Designing a minibinder against a bacterial aldolase

The target was 2-dehydro-3-deoxy-phosphogluconate aldolase from Alphaproteobacteria, possibly a single domain of it: MTQAIHTIMTTAPVIPVLAIDHIEHAVPLAQALVAGGLRVLEITLRTDAAIPAIEAMAQQVPGAIVGAGTIRTPDDLKRVEQAGARFAVSPGLTDAVAKAAQTSTVPLLPGVATASEVMRANDHGFDHLKFFPAESSGGVAAIKNFSGPFPNVFFCPTGGINATKRGII

The starting binder had 67 residues: MKFPFMANYSLEIDLKEIFKRLRRRRRKLSDREFWREFSKDVRELVPEARKVSRRFWRRLRRALEER

Folding the sequences together gives this model.
Amino acid sequence: MTQAIHTIMTTAPVIPVLAIDHIEHAVPLAQALVAGGLRVLEITLRTDAAIPAIEAMAQQVPGAIVGAGTIRTPDDLKRVEQAGARFAVSPGLTDAVAKAAQTSTVPLLPGVATASEVMRANDHGFDHLKFFPAESSGGVAAIKNFSGPFPNVFFCPTGGINATKRGII
Amino acid sequence: MKFPFMANYSLEIDLKEIFKRLRRRRRKLSDREFWREFSKDVRELVPEARKVSRRFWRRLRRALEER
């Protein structure tokens, strides 16, 4: 059920979330990220190059664990599965997406922000949940409050370092 | 016992700004040199990303202990 997603989510300290505009950047970008120490990569579906990029990275960068972000429909999940994604992330969860995930070979990490959304995800058998967006949804305090009623749920918070903002690059 | 946070920290990276900075130098860099410089920048990011993740985890653990 969730063993593959747990392994993927604990493989690296950070998962970069990437929007790829140009297919020719996909492989060299993935190679550079892996060489830099970030081998788990989440490619958003917000660009036309996303599916081709996932496919190219999955085939050509064996050191990378390439997944897809921004899953919104069963068709999205089907397309990223066919492209070779190793995991999928959705900003939320519908009954249709949850049902599609039950028959997919790609583990889904659904996003939640409220107790009702956690309960809905649990009803569908998901116990690894992205807490999205972590800071605007209360951050540490919200996760603390969820730990009482949901002691067996693993939350993956989102937030972070904007590399441009930090001046590192 | 399980804590509610056992996974990594998802990080949105603004690639547009990184590419802008490297593009100022792209006329002077081969494609191979460009990606090598980018990889060095990523390596410098990883320790900072670990600090953010560890700080979040410490804050969460502290909050769980406060009741």

At the site, a short binder strand, residues 9 to 12, formed backbone hydrogen bonds with target Pro13 to Val17 and Pro157 to Gly159. Two binder helices covered the target surface from His25 to Leu38, and the second continued to target Val140, Ile143 and Lys144. All structures and binding outcomes here are computational predictions, not experimental measurements. Each variant was built on and compared with the best design so far, called the parent.

A7G/L15P/R50L ranked better than the starting design and became the parent. Binder Leu50, in the second helix, lay against target Pro13 as arginine had, and an uncharged side chain may have suited that nonpolar ring better. In the first helix, binder Pro15 kept target Leu29 but lost Leu18, while binder Gly7 only grazed the target.

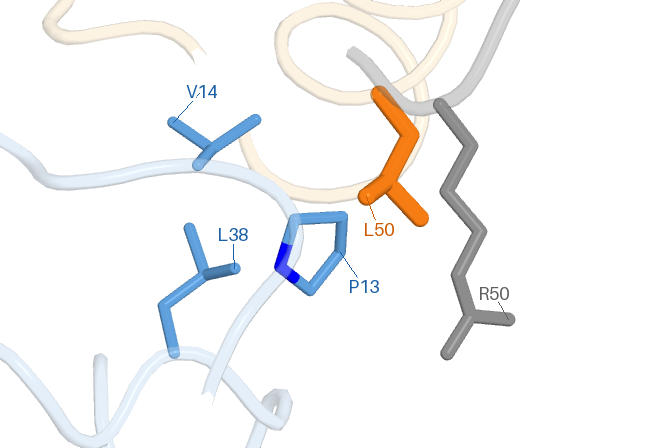
R50L beside target Pro13, Val14 and Leu38, with the old side chain gray, the new one orange and target residues blue. In every panel, a dashed line is a polar contact in that particular model; the text counts only contacts that most of the models share.

G7A/L11E/L45I/R67V was disfavored by the calculation. Binder Leu11 had shared backbone hydrogen bonds with target Ile15 and Val17, whereas glutamate bonded to target Ile161 instead. Binder Tyr9 also lost its bond to target Pro13. A charge in these nonpolar surroundings probably disturbed the strand pairing.

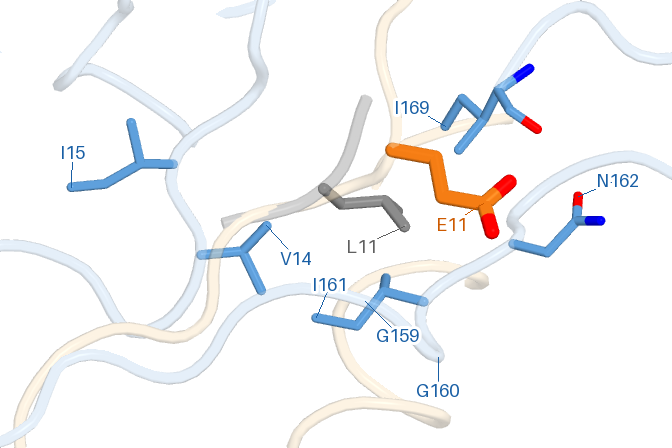
L11E among target Val14, Ile15 and Ile161.

With W35Y/V46W/R67E, predicted binding was far weaker, and no reliable pose emerged. In the parent, binder Trp35 had rested on target His25 and Pro28, and binder Val46 on target Gly36 and Leu38. Packing against a glycine implies a close approach, which may have left no room for tryptophan.

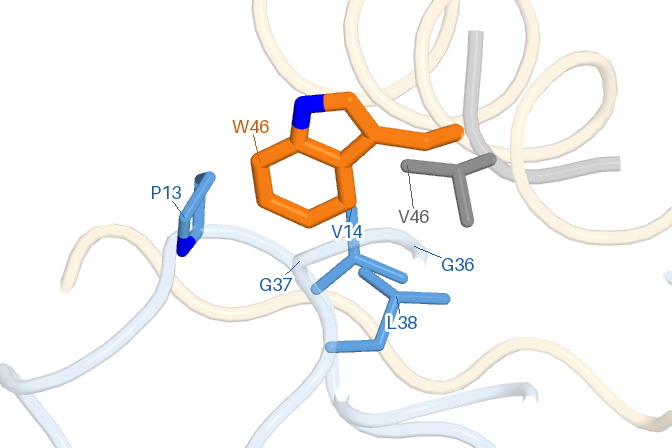
V46W near target Gly36, Gly37 and Leu38.

P4F/S53M/F56W/R67D ranked worse. Binder Trp56 kept phenylalanine's contacts with target Val140, Ile143 and Pro157 and added a hydrogen bond to target Glu135. However, binder Phe4 and Met53 traded hydrogen bonds to the backbone of target Phe155 and Pro13, respectively, for packing. That exchange may have cost more than it returned.

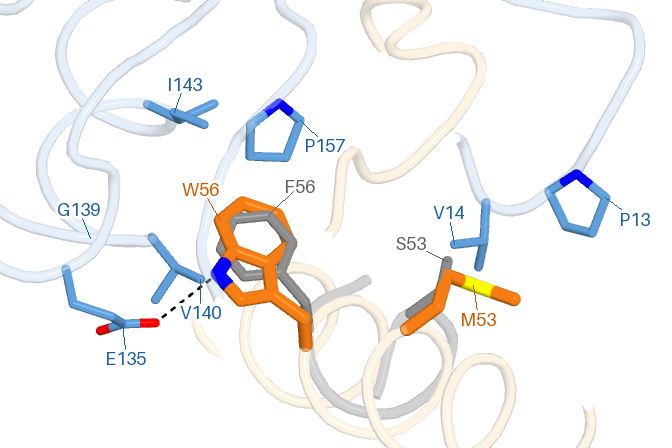
F56W and S53M with target Pro13, Glu135, Val140, Ile143 and Pro157.

F3N/P4I/F56D was predicted to diminish binding, and the pose shifted. Binder Asn3 gained hydrogen bonds to target Ser147, Phe150 and Phe155, and binder Ile4 packed on target Ile143. Binder Asp56, though, left the nonpolar patch that phenylalanine had covered, a plausible source of the decline.

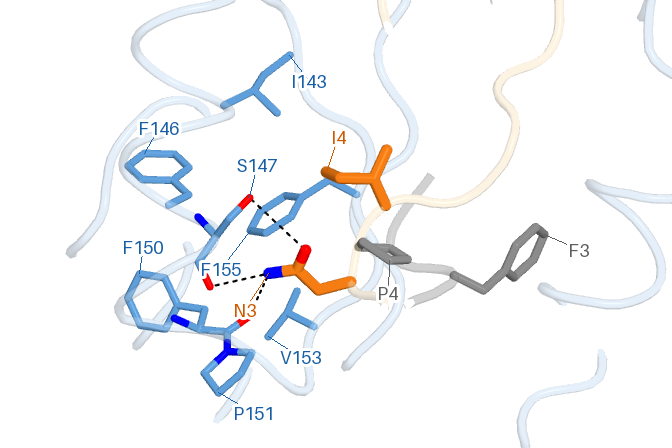
F3N and P4I near target Ile143, Ser147 and Phe155, with the old binder superimposed on the new pose.

The calculation disfavored E12Q/F19I/R21Y/F56V. Binder Gln12 stayed on target Val17, and binder Ile19 on target His25. The smaller binder Val56 reached target Pro157 but no longer Val140 or Ile143, suggesting that nonpolar character alone was insufficient there.

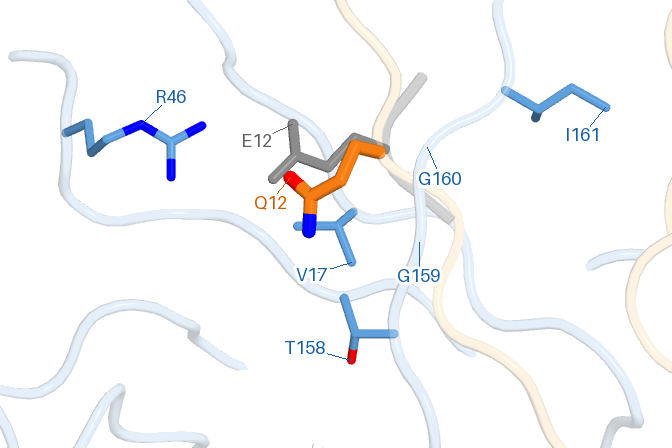
E12Q beside target Val17, Arg46 and Gly160.

Y9M/F19M/L45V/R67Q left predicted binding about the same, so the parent stayed. Binder Met9 preserved the backbone bonds to target Pro13 and Ile15 and still packed on target Pro157, so the tyrosine ring appeared dispensable. At the binder's C terminus, Gln67 met target Lys144, where arginine had made no lasting contact.

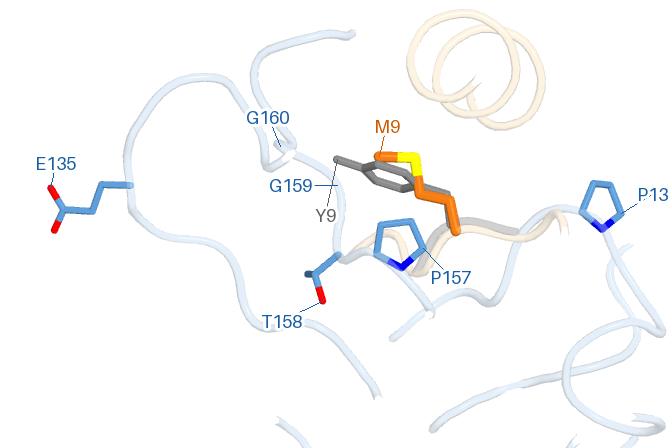
Y9M near target Pro13, Pro157 and Gly159.

Predicted binding was weaker for M6L/E12R/V46I/L50G. Binder Leu6 and Ile46 kept their predecessors' contacts and added target His128 and Leu33, respectively. Binder Gly50, however, gave up the packing on target Pro13, and glycine tends to destabilize helices. Binder Arg12 also reversed a charge near target Arg46. Either could have outweighed the gains.

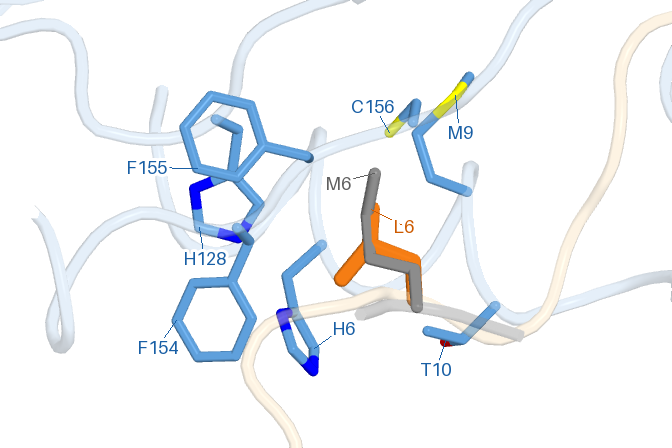
M6L among target Met9, Thr10, His128 and Phe154.

S10M/I13V/F19Q/V46F ranked far worse and could not be placed with confidence. In the parent, binder Ser10 had hydrogen-bonded to target Lys130, and binder Ile13 had covered target Pro16 and Leu18. An aromatic ring at binder position 46 again suggested crowding, though the other substitutions could have contributed.

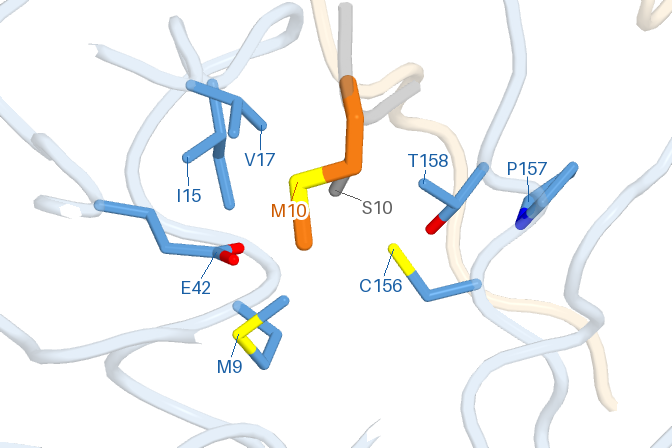
S10M near target Ile15, Val17 and Thr158.

Y9I/E12D/V46W/F56M was strongly disfavored by the calculation, also without a dependable pose. It altered two binder strand residues and replaced the ring that had covered target Val140 and Ile143. The feature shared with the earlier unplaced variants was a bulky residue at binder position 46.

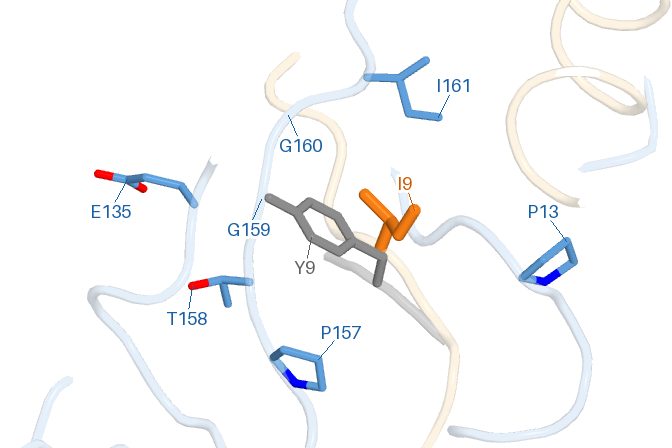
Y9I near target Pro13, Pro157 and Thr158.

N8T/Y9M/L11I/R67Q was predicted to boost binding and became the parent. Binder Ile11 kept leucine's backbone bonds and packed on target Val14, Gly160 and Ile161; its branched side chain is also well suited to strands. Binder Thr8 hydrogen-bonded to the backbone of target Ala12 and packed on target Met9, Pro13 and Ile15. Y9M and R67Q had already appeared in a neutral variant, which pointed toward N8T or L11I without isolating either.

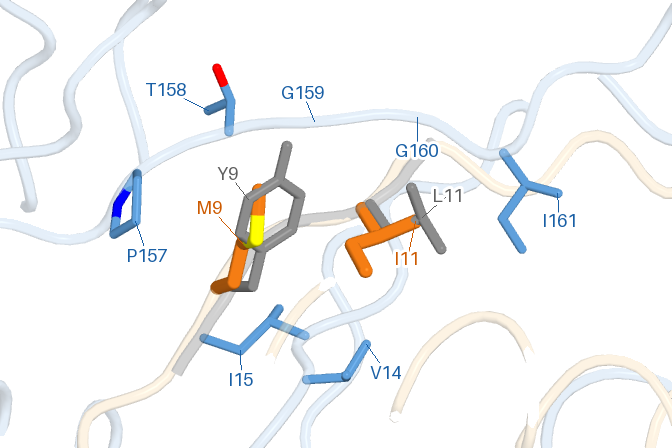
L11I and Y9M with target Val14, Ile15, Pro157 and Ile161.

Predicted binding was much weaker for I11F/I13L/V46M. Binder Phe11 kept the strand bonds and reached target Pro16, while binder Leu13 exchanged target Ile161 for Leu18. Binder Met46 moved from target Gly36 to Gly37, and binder Phe38 and Val42 lost target Pro28 and Leu29. The larger side chains may have displaced the second helix.

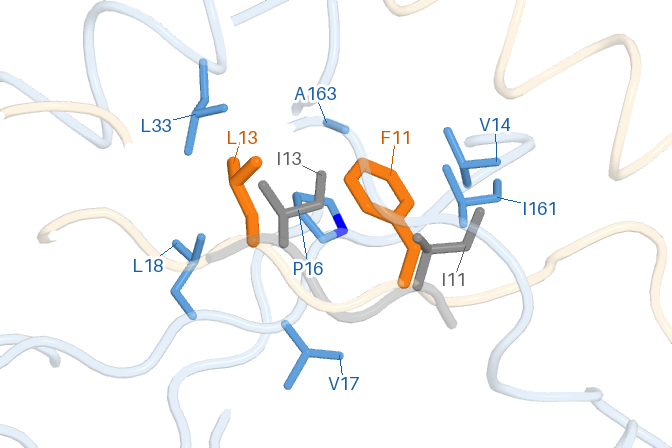
I11F and I13L among target Val14, Pro16, Leu18 and Ile161.

I11K/I13M/E17T/F38L ranked far worse, with no trustworthy pose. Binder Ile11 had sat against target Val14 and Ile161, so lysine there, like glutamate earlier, probably put a charge in an unsuitable place. The variant also removed the binder ring that had covered target Pro28 and Leu29.

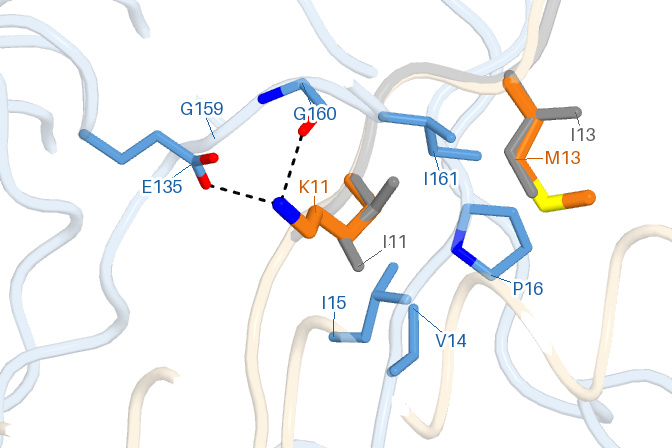
I11K and I13M near target Val14, Pro16 and Ile161.

The calculation favored K2R/M6L/S10L/W57F, which became the parent. Binder Leu10 kept serine's backbone bonds and its contact with target Thr158, and added packing on target Ile15, Val17, Lys130 and Cys156, apparently filling empty space. Binder Leu6 settled on target His6, Met9, Thr10 and Phe154, where methionine had made no lasting contact in the previous parent. Binder Phe57 stayed on target Pro157, and binder Arg2 remained free. The gain could not be assigned to one substitution.

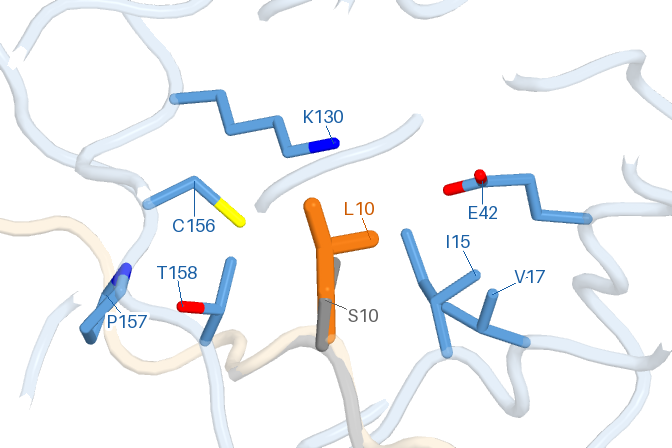
S10L among target Ile15, Val17, Lys130 and Cys156.

P4G/L10A/V46I/Q67R ranked worse. Binder Ala10 retained the backbone bonds but packed only on target Thr158. Binder Gly4 lost target Ile143 and Ser147, and binder Arg67 lost target Lys144. The decline was consistent with side-chain packing mattering even when strand pairing survived.

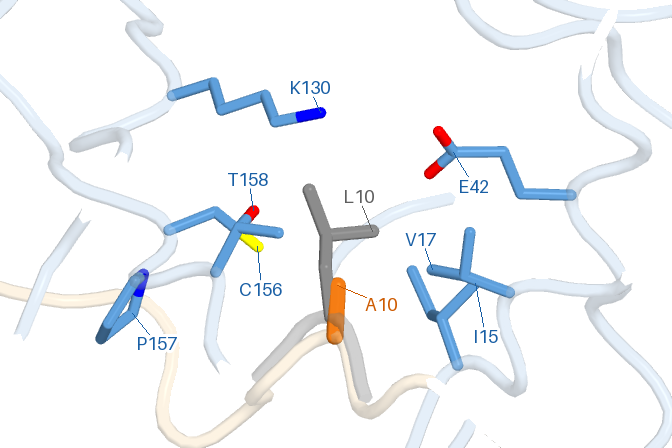
L10A with target Ile15, Val17, Lys130 and Thr158.

F19M/V42L/E48N was predicted to diminish binding. Binder Val42 had nestled among target Leu29, Ala32 and Leu33, but leucine reached only Leu33, suggesting a poorer fit despite its greater size. Binder Asn48 lost glutamate's contact with target Arg166, while binder Met19 stayed on target His25.

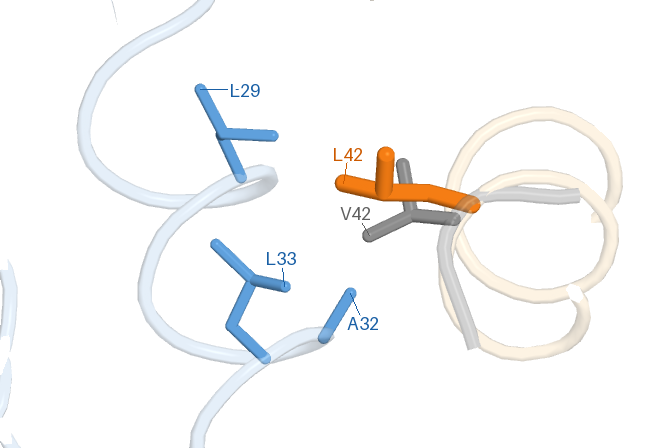
V42L beside target Leu29, Ala32 and Leu33.

For L6K/E44D/L50F/F56E, predicted binding was far weaker. Binder Lys6 lost target Met9 and Thr10, and binder Glu56 abandoned the patch around target Val140, as aspartate had. Binder Phe50 gained target Val14 and Leu38, but placing charges at two nonpolar sites likely outweighed that.

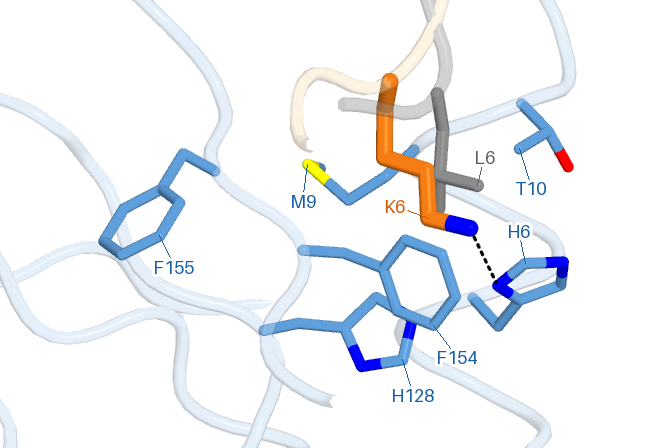
L6K near target His6, Met9, Thr10 and Phe154.

E12K/R21D/L45W/L64D was heavily disfavored by the calculation. Binder Glu12 had formed a salt bridge with target Arg46 and a backbone bond with target Ile161; lysine lost both and may have been repelled by the arginine. Binder Asp64 lost leucine's packing on target Lys144 despite its complementary charge. Binder Trp45 reached target Pro16 and Leu33 but left Ile161.

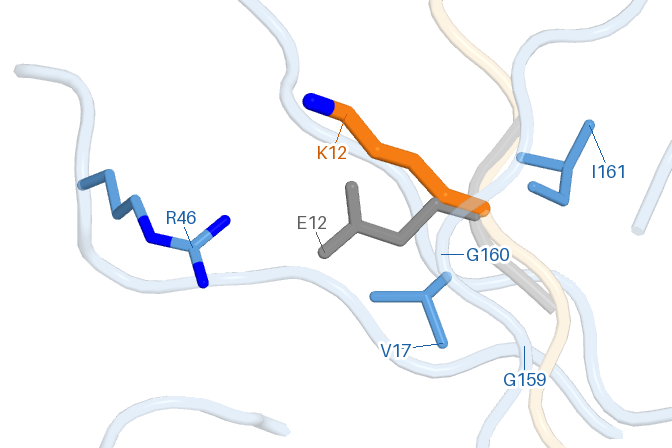
E12K near target Val17, Arg46 and Ile161.

L6M/M9I/L45V/L50K ranked worse. Binder Met6 touched more of the target than leucine had, but binder Ile9 lost target Thr158, and binder Val45 exchanged target Ile161 and Ala163 for Ile168. Binder Lys50 returned a positive charge beside target Pro13. The contacts singled out no cause.

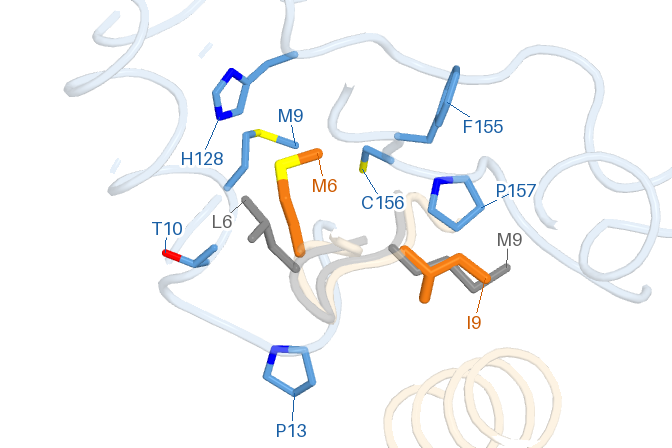
L6M and M9I with target Met9, Thr10, Pro13 and Pro157.

The best design overall was the parent created by K2R/M6L/S10L/W57F, which also carried A7G/L15P/R50L and N8T/Y9M/L11I/R67Q. It ranked far better than the starting design, and its interface was predicted with confidence.

Its sequence was: MRFPFLGTMLIEIDPKEIFKRLRRRRRKLSDREFWREFSKDVRELVPEALKVSRRFFRRLRRALEEQ

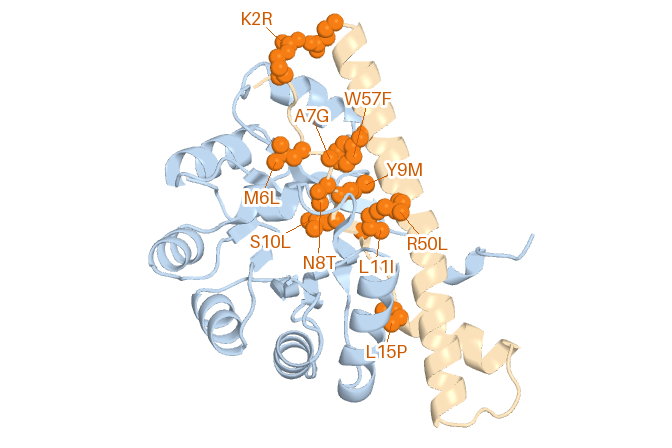
The final complex, with the target pale blue, the binder pale orange and side chains that differ from the start as orange spheres.

Because substitutions always came in groups, the preferences at single positions remained inferences. The predictions favored a binder strand paired by backbone hydrogen bonds with target Pro13 to Val17 and Pro157 to Ile161. Along it, they favored methionine or tyrosine at position 9, leucine at 10 to fill the space by target Ile15 and Val17, isoleucine at 11 against target Val14 and Ile161, and glutamate at 12 facing target Arg46. In the preceding loop, binder Pro4, Leu6 and Thr8 extended the interface.

Along the binder's second helix, the predictions favored compact valines at 42 and 46 against target Leu29 to Leu38, leucine at 50 on target Pro13, and phenylalanine at 56 across target Val140, Ile143 and Pro157. They argued against charges at binder positions 6, 11 and 56, a positive residue at 12, a very small one at 10 and, most strongly, a bulky one at 46.